# Side-chain edits in a minibinder against a Planctomycetaceae protein

The target was a carboxypeptidase regulatory-like domain-containing protein from Planctomycetaceae, possibly represented here by just one domain.

Target sequence: MNSLTYHKLFLSSFSIMILTMIGCGNGAPDDVPDLVPVSGKVTMDGKPLSDAQVEFEFKGEGGGLSLGKTDSKGNYSLQFGSGTHAGAKVGEHLVRIKTEWSGTDEQGNDVKIEETVPEKYNWNSELTVTVTEEKSSGYDFELTSE

Starting binder, three helices in 64 residues: SEEEARKRIYRKSAEVLFNYYQSKKAGASDKVLEKYIERFRKLLEEAKDILDPDEYEYFKYQLQ

Modelled complex:
Amino acid sequence: MNSLTYHKLFLSSFSIMILTMIGCGNGAPDDVPDLVPVSGKVTMDGKPLSDAQVEFEFKGEGGGLSLGKTDSKGNYSLQFGSGTHAGAKVGEHLVRIKTEWSGTDEQGNDVKIEETVPEKYNWNSELTVTVTEEKSSGYDFELTSE
Amino acid sequence: SEEEARKRIYRKSAEVLFNYYQSKKAGASDKVLEKYIERFRKLLEEAKDILDPDEYEYFKYQLQ
Repeated sequence: MNSLTYHKLFLSSFSIMILTMIGCGNGAPDDVPDLVPVSGKVTMDGKPLSDAQVEFEFKGEGGGLSLGKTDSKGNYSLQFGSGTHAGAKVGEHLVRIKTEWSGTDEQGNDVKIEETVPEKYNWNSELTVTVTEEKSSGYDFELTSE
Repeated sequence: SEEEARKRIYRKSAEVLFNYYQSKKAGASDKVLEKYIERFRKLLEEAKDILDPDEYEYFKYQLQ
């Protein structure tokens, strides 16, 4: 942990981690929960499922969400809450996966993408996983369109 | 129910912030980022009476 009092910011690969986490400092009203890295891969019918949101809803006290988005190879990694802290809480999570998305393109236009994942993996999901400190990758989901 | 409404608004708030930061990392223009921020502020107005106070303050802090 390093105390950062700089007002002038210069990029470096090492400093990026420090800037994004603000080390041991607690500038927020509430504590950031203890998080562990989580990553994995999502497939649909054996093929990578790209541009899908992966949601881990913590089932323990206090709740909380970790979110990720799959890349073109179906790989994702989670960010907690607002996406400023990597990982997820240790413990049991309900998992939802969806491709429905609303947002804004580079030109400022609204974009809406239709859902392509069955409800059993989204709104009616029963997918559960247990996140542990000993496992940071391999949280994989092999979905079927039926 | 009130609990279902709370969870729904919590999820929406988290998703908007997540997409904001993903767009920012991808180099989105200030125009695009401002639209996400506007969307988030409107969501917080709805959220004020629905979320638990700690949840609301958590999301409100993210705008700072």

The site spanned strands and loops. On the target, Leu65 and Leu67 offered nonpolar surface near the charged Glu55, Arg96 and Lys98, while the Ser82 loop and the stretch from Gly103 to Asp110 offered backbone and polar side chains.

All structures and binding outcomes described here were computed, and none was measured in an assay. Each trial edited the best binder so far, called the incumbent.

## Trial 1: Ala14His, Ala28Tyr and Gln62Tyr

Binder Ala14, in helix 1, grazed target Leu65, Leu67 and Gly81. The binder's loop residue Ala28 had no steady partner, and its Gln62, in helix 3, brushed target Ser82 and Thr84.

The variant outperformed the start in silico and became the incumbent. His14 lay against target Leu65 and Gly81, hydrogen-bonding to the latter's backbone. Tyr28 reached target Glu106, and Tyr62 hydrogen-bonded to target Ser82. Larger side chains probably filled gaps, but the binder also moved, and no single edit could be credited.

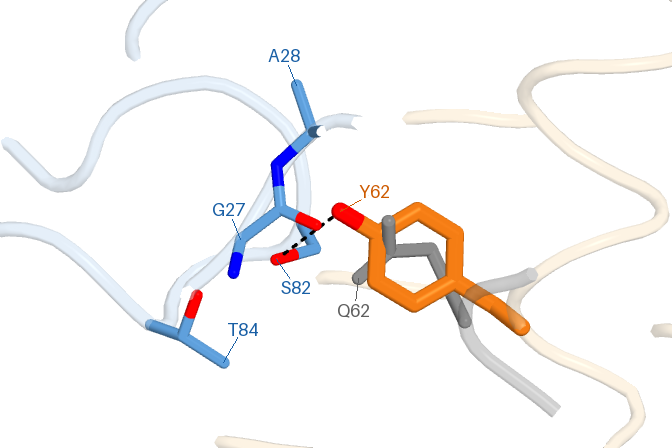
Gln62Tyr, with the old side chain gray, the new one orange, and target Gly27, Ala28, Ser82 and Thr84 blue. The close-ups each come from a single predicted structure, whose polar contacts are dashed; the text follows the consensus of the predictions, so the two can differ.

## Trial 2: Leu17Asn, Asn19Gln and Tyr21Gln

In helix 1, binder Leu17 rested on target Ser82, Asn19 skimmed target Trp101, and Tyr21 covered target Ser82 and Thr84.

A large predicted loss followed, and the edits were dropped. The variant could not be placed reliably on the target. Amides may have been poor substitutes for the broader, less polar surfaces against this loop.

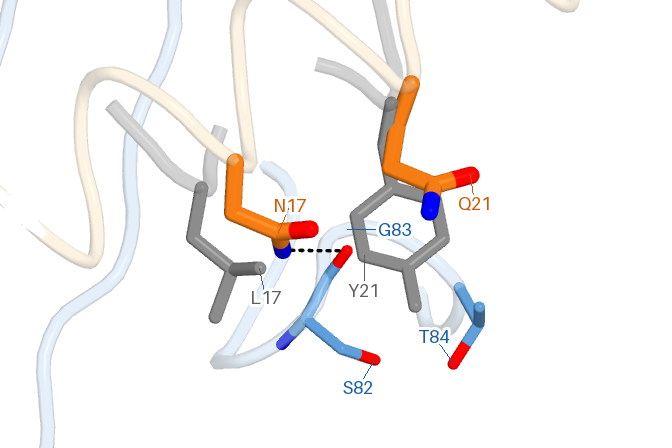
Tyr21Gln and Leu17Asn beside target Ser82, Gly83 and Thr84.

## Trial 3: Glu15Tyr, Lys25Phe and Tyr36Phe

Binder Glu15 touched target Gln53 and formed a salt bridge with target Lys98, while Lys25 grazed target Gln79. In helix 2, Tyr36 lay on target Gly103 and Thr104, hydrogen-bonding to the latter's backbone.

By the score this variant was far inferior, so the incumbent stayed. No dependable binding geometry emerged. Removing the carboxylate and hydroxyl plausibly cost the salt bridge and hydrogen bond.

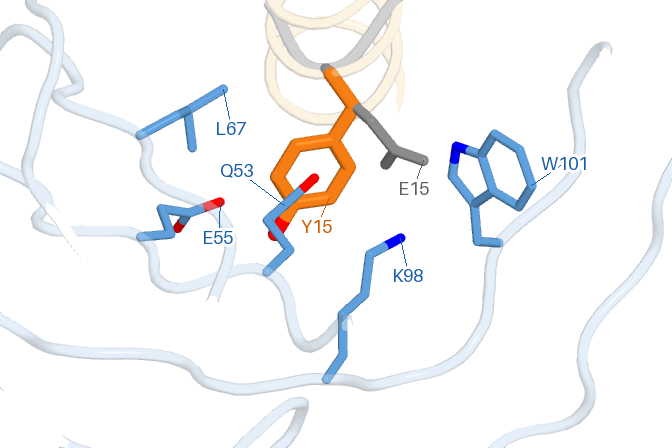
Glu15Tyr laid onto the earlier pose, near target Gln53, Glu55 and Lys98.

## Trial 4: Phe18Tyr, Tyr28Gln and Tyr61Phe

Binder Phe18, in helix 1, sat on target Leu67, Gly68, Lys69 and Gln79. Tyr28 met target Glu106, and Tyr61, in helix 3, met target Pro29.

The combination underperformed in silico and was set aside. Tyr18 added a hydrogen bond to the backbone of target Lys69, Gln28 scarcely reached target Glu106, and Phe61 lay on target Gly27 and Ala28. The new bond apparently did not offset the other changes.

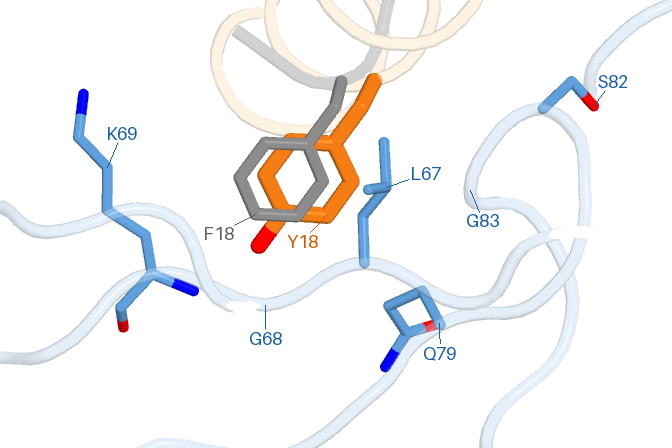
Phe18Tyr among target Leu67, Gly68, Lys69 and Gln79.

## Trial 5: Leu17Asn

Binder Leu17, which leaned on target Ser82, was now edited alone.

The variant was expected to be a much weaker binder and was discarded. Its placement was uncertain, but this edit alone sufficed for a loss like that in trial 2. Asparagine is branched like leucine yet polar, which suggested a need for nonpolar surface here.

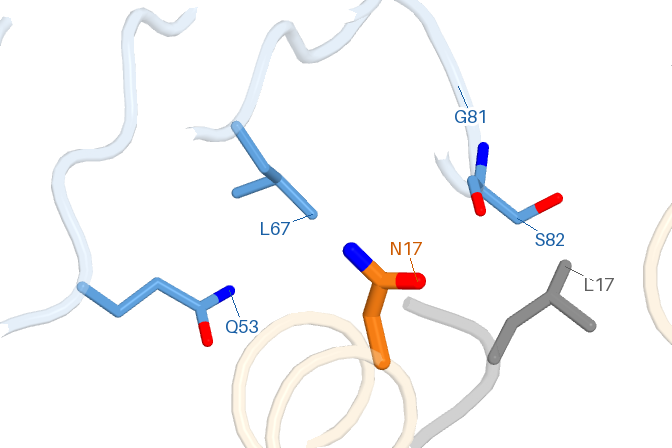
Leu17Asn with target Gln53, Leu67, Gly81 and Ser82.

## Trial 6: Tyr61Lys

The ring of binder Tyr61 lay against target Pro29, and the edit substituted a flexible, positively charged chain.

This brought a large predicted gain and a new incumbent. Lys61 only brushed target Pro29. Elsewhere, binder Arg11 gained packing against target Trp123, and binder Lys7 approached the like-charged target Arg96. These contacts did not readily explain the size of the gain, though a bulky ring may have hindered the binder's seating.

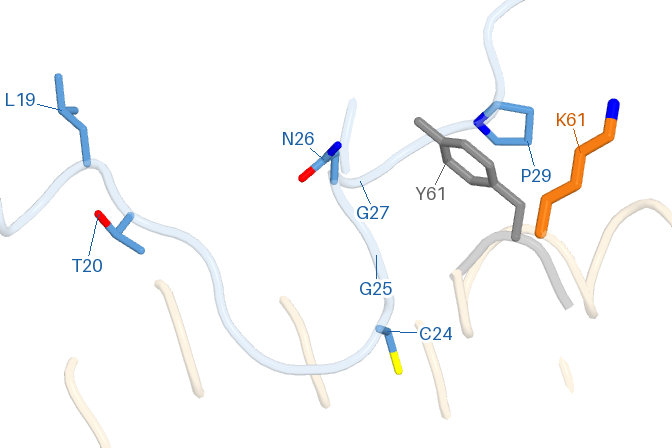
Tyr61Lys near target Cys24, Gly25, Asn26, Gly27 and Pro29.

## Trial 7: Leu17Asn, Tyr21Asn and Tyr28Lys

Binder Tyr21 now covered target Gly27, Ser82 and Thr84 and hydrogen-bonded to the Gly27 backbone. Leu17 still met target Ser82, and Tyr28 target Glu106.

The variant heavily underperformed the incumbent in silico and was not kept. In a shifted pose, Asn17 hardly reached target Ser82, Asn21 bonded to that serine's backbone, and Lys28 had no steady partner. The new hydrogen bond seemingly could not replace the lost packing.

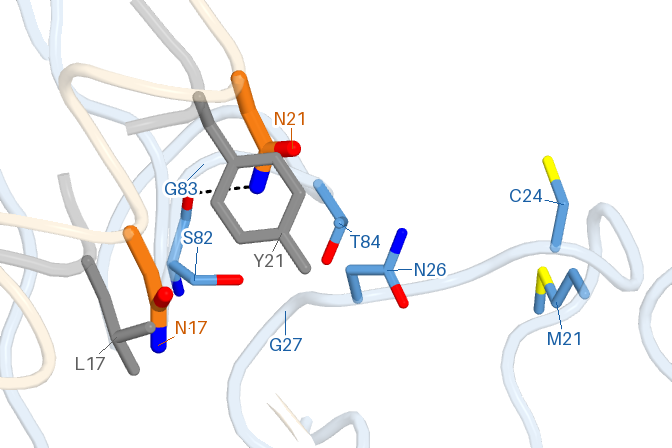
Tyr21Asn and Leu17Asn with target Gly27, Ser82 and Thr84.

## Trial 8: Tyr21Gln

This edit changed only binder Tyr21, which bridged the target's Gly27 and Ser82 loops.

The predicted loss was large, and tyrosine was retained. Gln21 made only glancing contact with target Ser82, the binder moved, and its Arg11 lost a hydrogen bond to target Asn122. Glutamine probably lacked the broad, rigid face needed to span both loops.

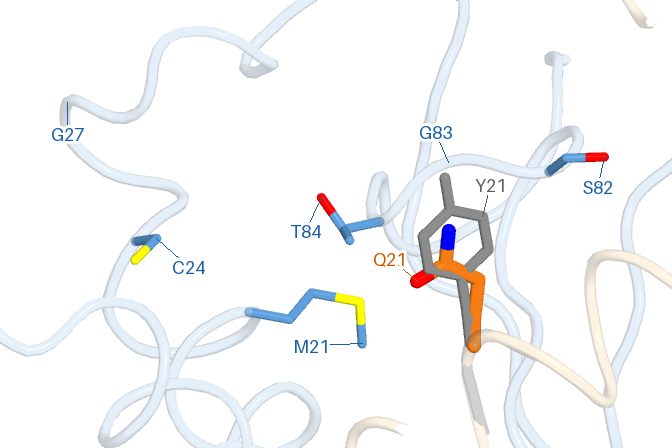
Tyr21Gln beside target Cys24, Gly27, Ser82 and Thr84.

## Trial 9: Phe40Gln

Binder Phe40, in helix 2, had no lasting contact with the target.

Its replacement was far inferior by the score and was dropped. Gln40 had no steady target partner either, yet the pose changed, and binder Glu4 and Lys7 left target Trp123. Direct contacts offered no explanation, but the phenylalanine may have supported the helical bundle.

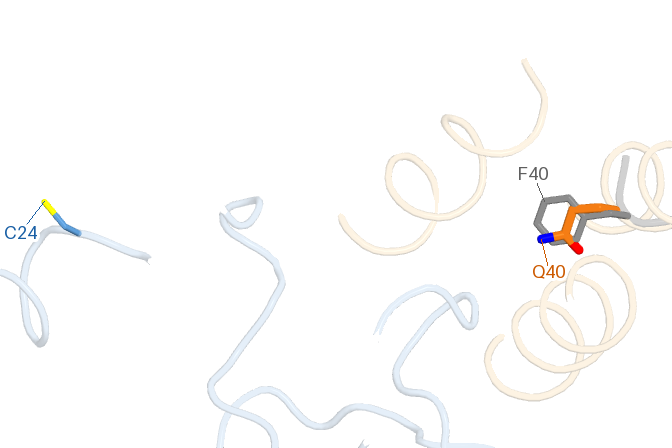
Phe40Gln with target Cys24.

## Trial 10: Arg11Glu, Arg39Lys and Leu63Met

Binder Arg11, in helix 1, paired with target Glu55 and contacted target Asn122 and Trp123. Arg39, in helix 2, hydrogen-bonded to target Gly103 and Thr104 and paired with target Asp110. Binder Leu63 had no steady target contact.

Much weaker binding was predicted, leaving the incumbent in place. No trustworthy complex was obtained. Glu11 may have repelled target Glu55, and Lys39 probably could not reproduce arginine's spread of hydrogen bonds.

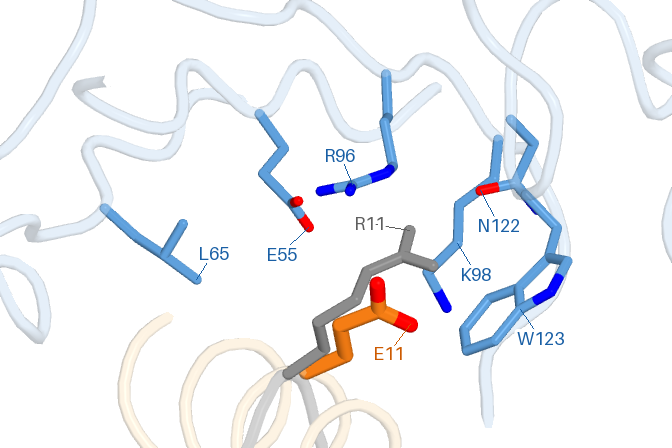
Arg11Glu laid onto the earlier pose, with target Glu55, Arg96, Asn122 and Trp123.

## Trial 11: Lys61Trp

Binder Lys61, in light contact with target Pro29, became tryptophan.

The edit produced a large predicted loss and was not carried forward. Trp61 settled against target Pro29, but the binder shifted and its Glu4 and Lys7 lost target Trp123. Together with trial 6, this suggested that a ring here made local contact at the expense of overall fit.

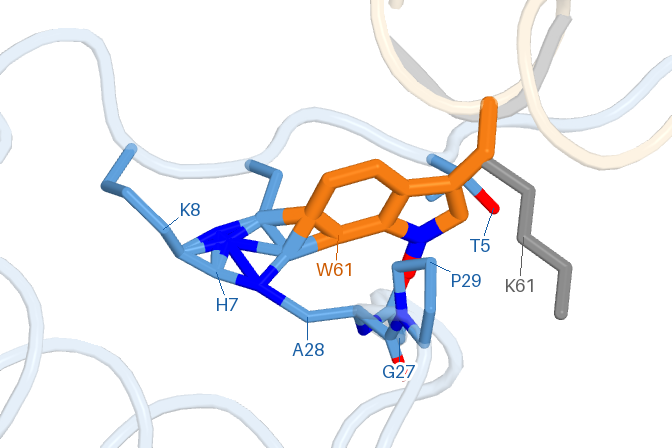
Lys61Trp near target Gly27, Ala28 and Pro29, with the old binder laid onto the new pose.

## Trial 12: Arg8His, Tyr28Glu and Tyr62Met

Binder Arg8, in helix 1, lay against target Trp123, Tyr28 against target Glu106, and Tyr62 across target Gly27, Ala28 and Ser82.

The incumbent remained far superior by the score. In the variant's altered pose, His8 lost steady contact, Glu28 sat near the like charge of target Glu106, and Met62 merely grazed target Ser82. Repulsion and reduced packing could both have contributed.

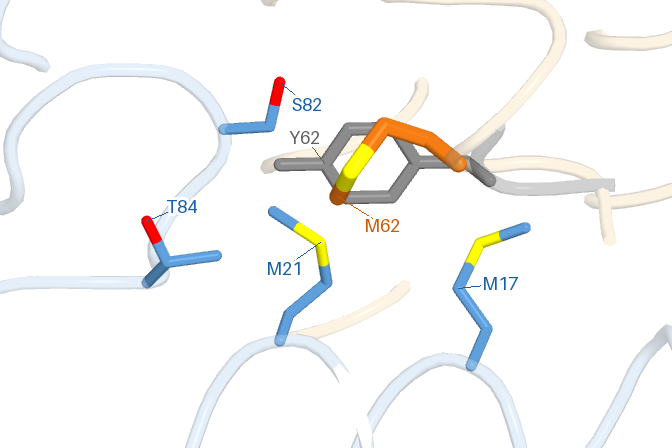
Tyr62Met near target Met21, Ser82 and Thr84, with the old binder laid onto the new pose.

## Trial 13: Arg8Met, Phe18Ile and Tyr58Asp

Binder Arg8 contacted target Trp123, and Phe18 covered target Leu67, Gly68 and Gln79. Tyr58, in helix 3, skimmed target Gly81 and Ser82.

This set underperformed by a wide margin in silico and was discarded. Its binding geometry was unresolved. One possible cause was that branched isoleucine could not lie over target Gly68 as a flat ring had.

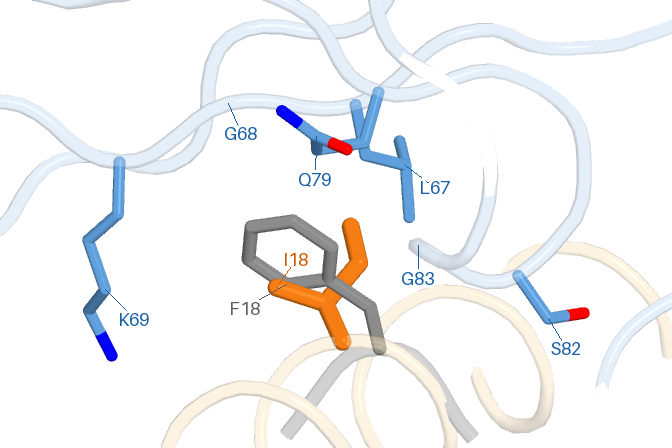
Phe18Ile laid onto the earlier pose, with target Leu67, Gly68 and Gln79.

## Trial 14: Tyr62Thr

Binder Tyr62, which spanned target Gly27, Ala28 and Ser82, was edited alone.

The result was expected to be a far weaker binder, so tyrosine stayed. Thr62 kept only a faint contact with target Ser82, and the pose shifted. Threonine was probably too short to reach both loops.

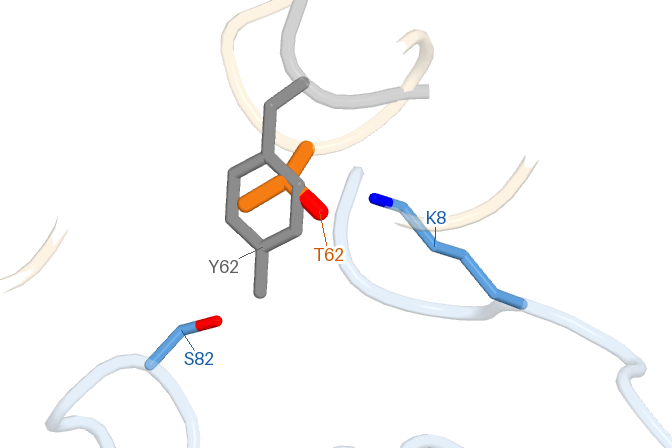
Tyr62Thr near target Lys8 and Ser82, with the old binder laid onto the new pose.

## Trial 15: Tyr21His, Phe40His and Tyr62Gln

Binder Tyr21 and Tyr62 both lay against target Gly27 and Ser82, whereas Phe40 had no steady target partner.

A large predicted loss left the incumbent unchanged. His21 retained only target Thr84, Gln62 brushed target Ser82, and His40 stayed off the interface. The binder moved and its Glu15 gained a hydrogen bond to target Gln53, which apparently did not compensate for the thinner loop contacts.

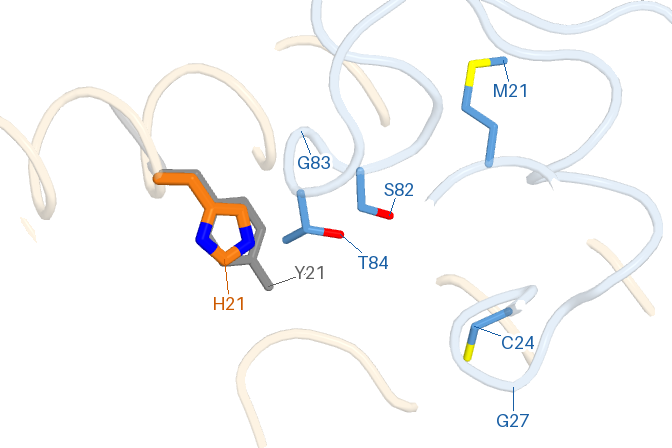
Tyr21His with target Gly27, Ser82, Gly83 and Thr84.

## Trial 16: Tyr20Phe, Tyr21Phe and Arg39Tyr

Binder Tyr20 and Tyr21 hydrogen-bonded to the backbones of target Ile22 and Gly27, respectively. Arg39 engaged target Gly103, Thr104 and Asp110.

Far inferior by the score, the variant was dropped. Phe21 still rested on target Ser82 and Thr84, but Phe20 and Tyr39 had no steady partners. The missing hydroxyls probably mattered, although their effect could not be separated from that of losing arginine.

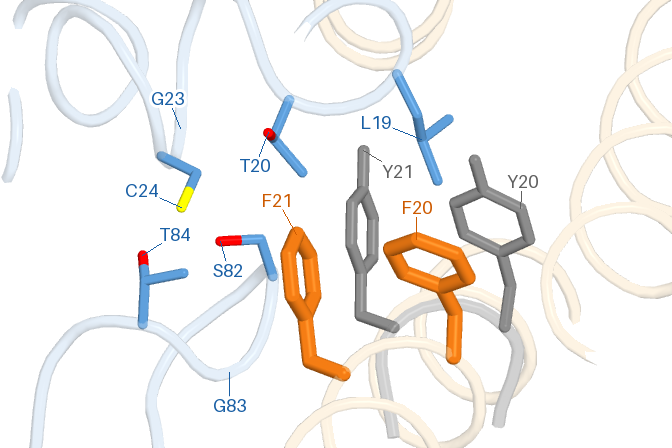
Tyr21Phe and Tyr20Phe near target Gly23, Cys24, Ser82 and Thr84.

## Trial 17: Arg11Met, Glu15Asn and Ile37Ala

Binder Arg11 and Glu15 formed salt bridges with target Glu55 and Lys98, respectively. Ile37, in helix 2, grazed target Gly23.

The variant greatly underperformed in silico and was not kept. With the binder displaced, Met11 lay on target Leu65 and Arg96, Asn15 hydrogen-bonded to target Glu55, and Ala37 lost contact. Neutral side chains seemingly suited this charged patch less well than complementary charges.

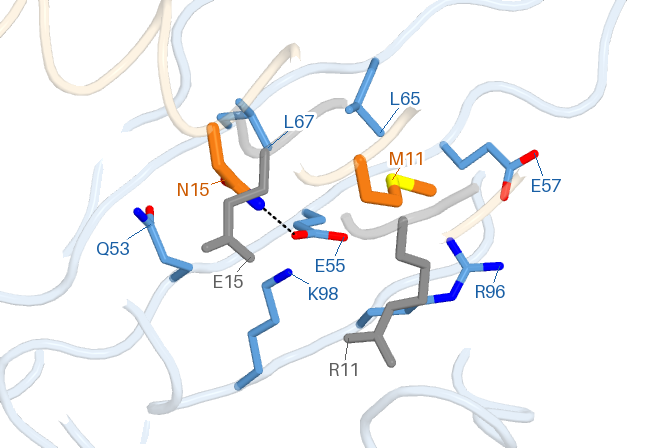
Arg11Met and Glu15Asn among target Glu55, Leu65, Arg96 and Lys98.

## The final design and the target's preferences

The best design came from trial 6 and carried Ala14His, Ala28Tyr, Tyr61Lys and Gln62Tyr. It far outperformed the start in silico, and its interface was predicted with confidence.

Final binder: SEEEARKRIYRKSHEVLFNYYQSKKAGYSDKVLEKYIERFRKLLEEAKDILDPDEYEYFKKYLQ

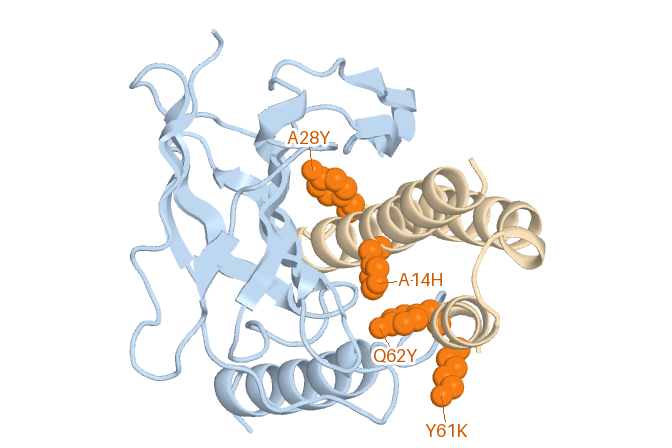
The final complex, with the target pale blue, the binder pale orange, and side chains that differ from the start as orange spheres.

Single edits gave the firmest guidance. The predictions favored nonpolar leucine at binder position 17 against target Ser82, and tyrosines at 21 and 62 spanning the target's Gly27 and Ser82 loops. They also favored flexible lysine at binder position 61, and phenylalanine at 40 despite its lack of steady target contact.

Combined edits supported the rest less directly. On the binder, the predictions favored Arg11 and Glu15 opposite complementary charges, Arg8 on target Trp123, His14 beside target Gly81, Phe18 over target Leu67 and Gly68, and Tyr28 against target Glu106. Binder Tyr20, Tyr36 and Arg39 supplied hydrogen bonds to the target's backbone, with the arginine also pairing with target Asp110.

The predictions weighed against small or amide side chains at binder positions 17, 21 and 62, and against bulky rings at 61. More tentatively, they disfavored acidic residues facing target Glu55 or Glu106.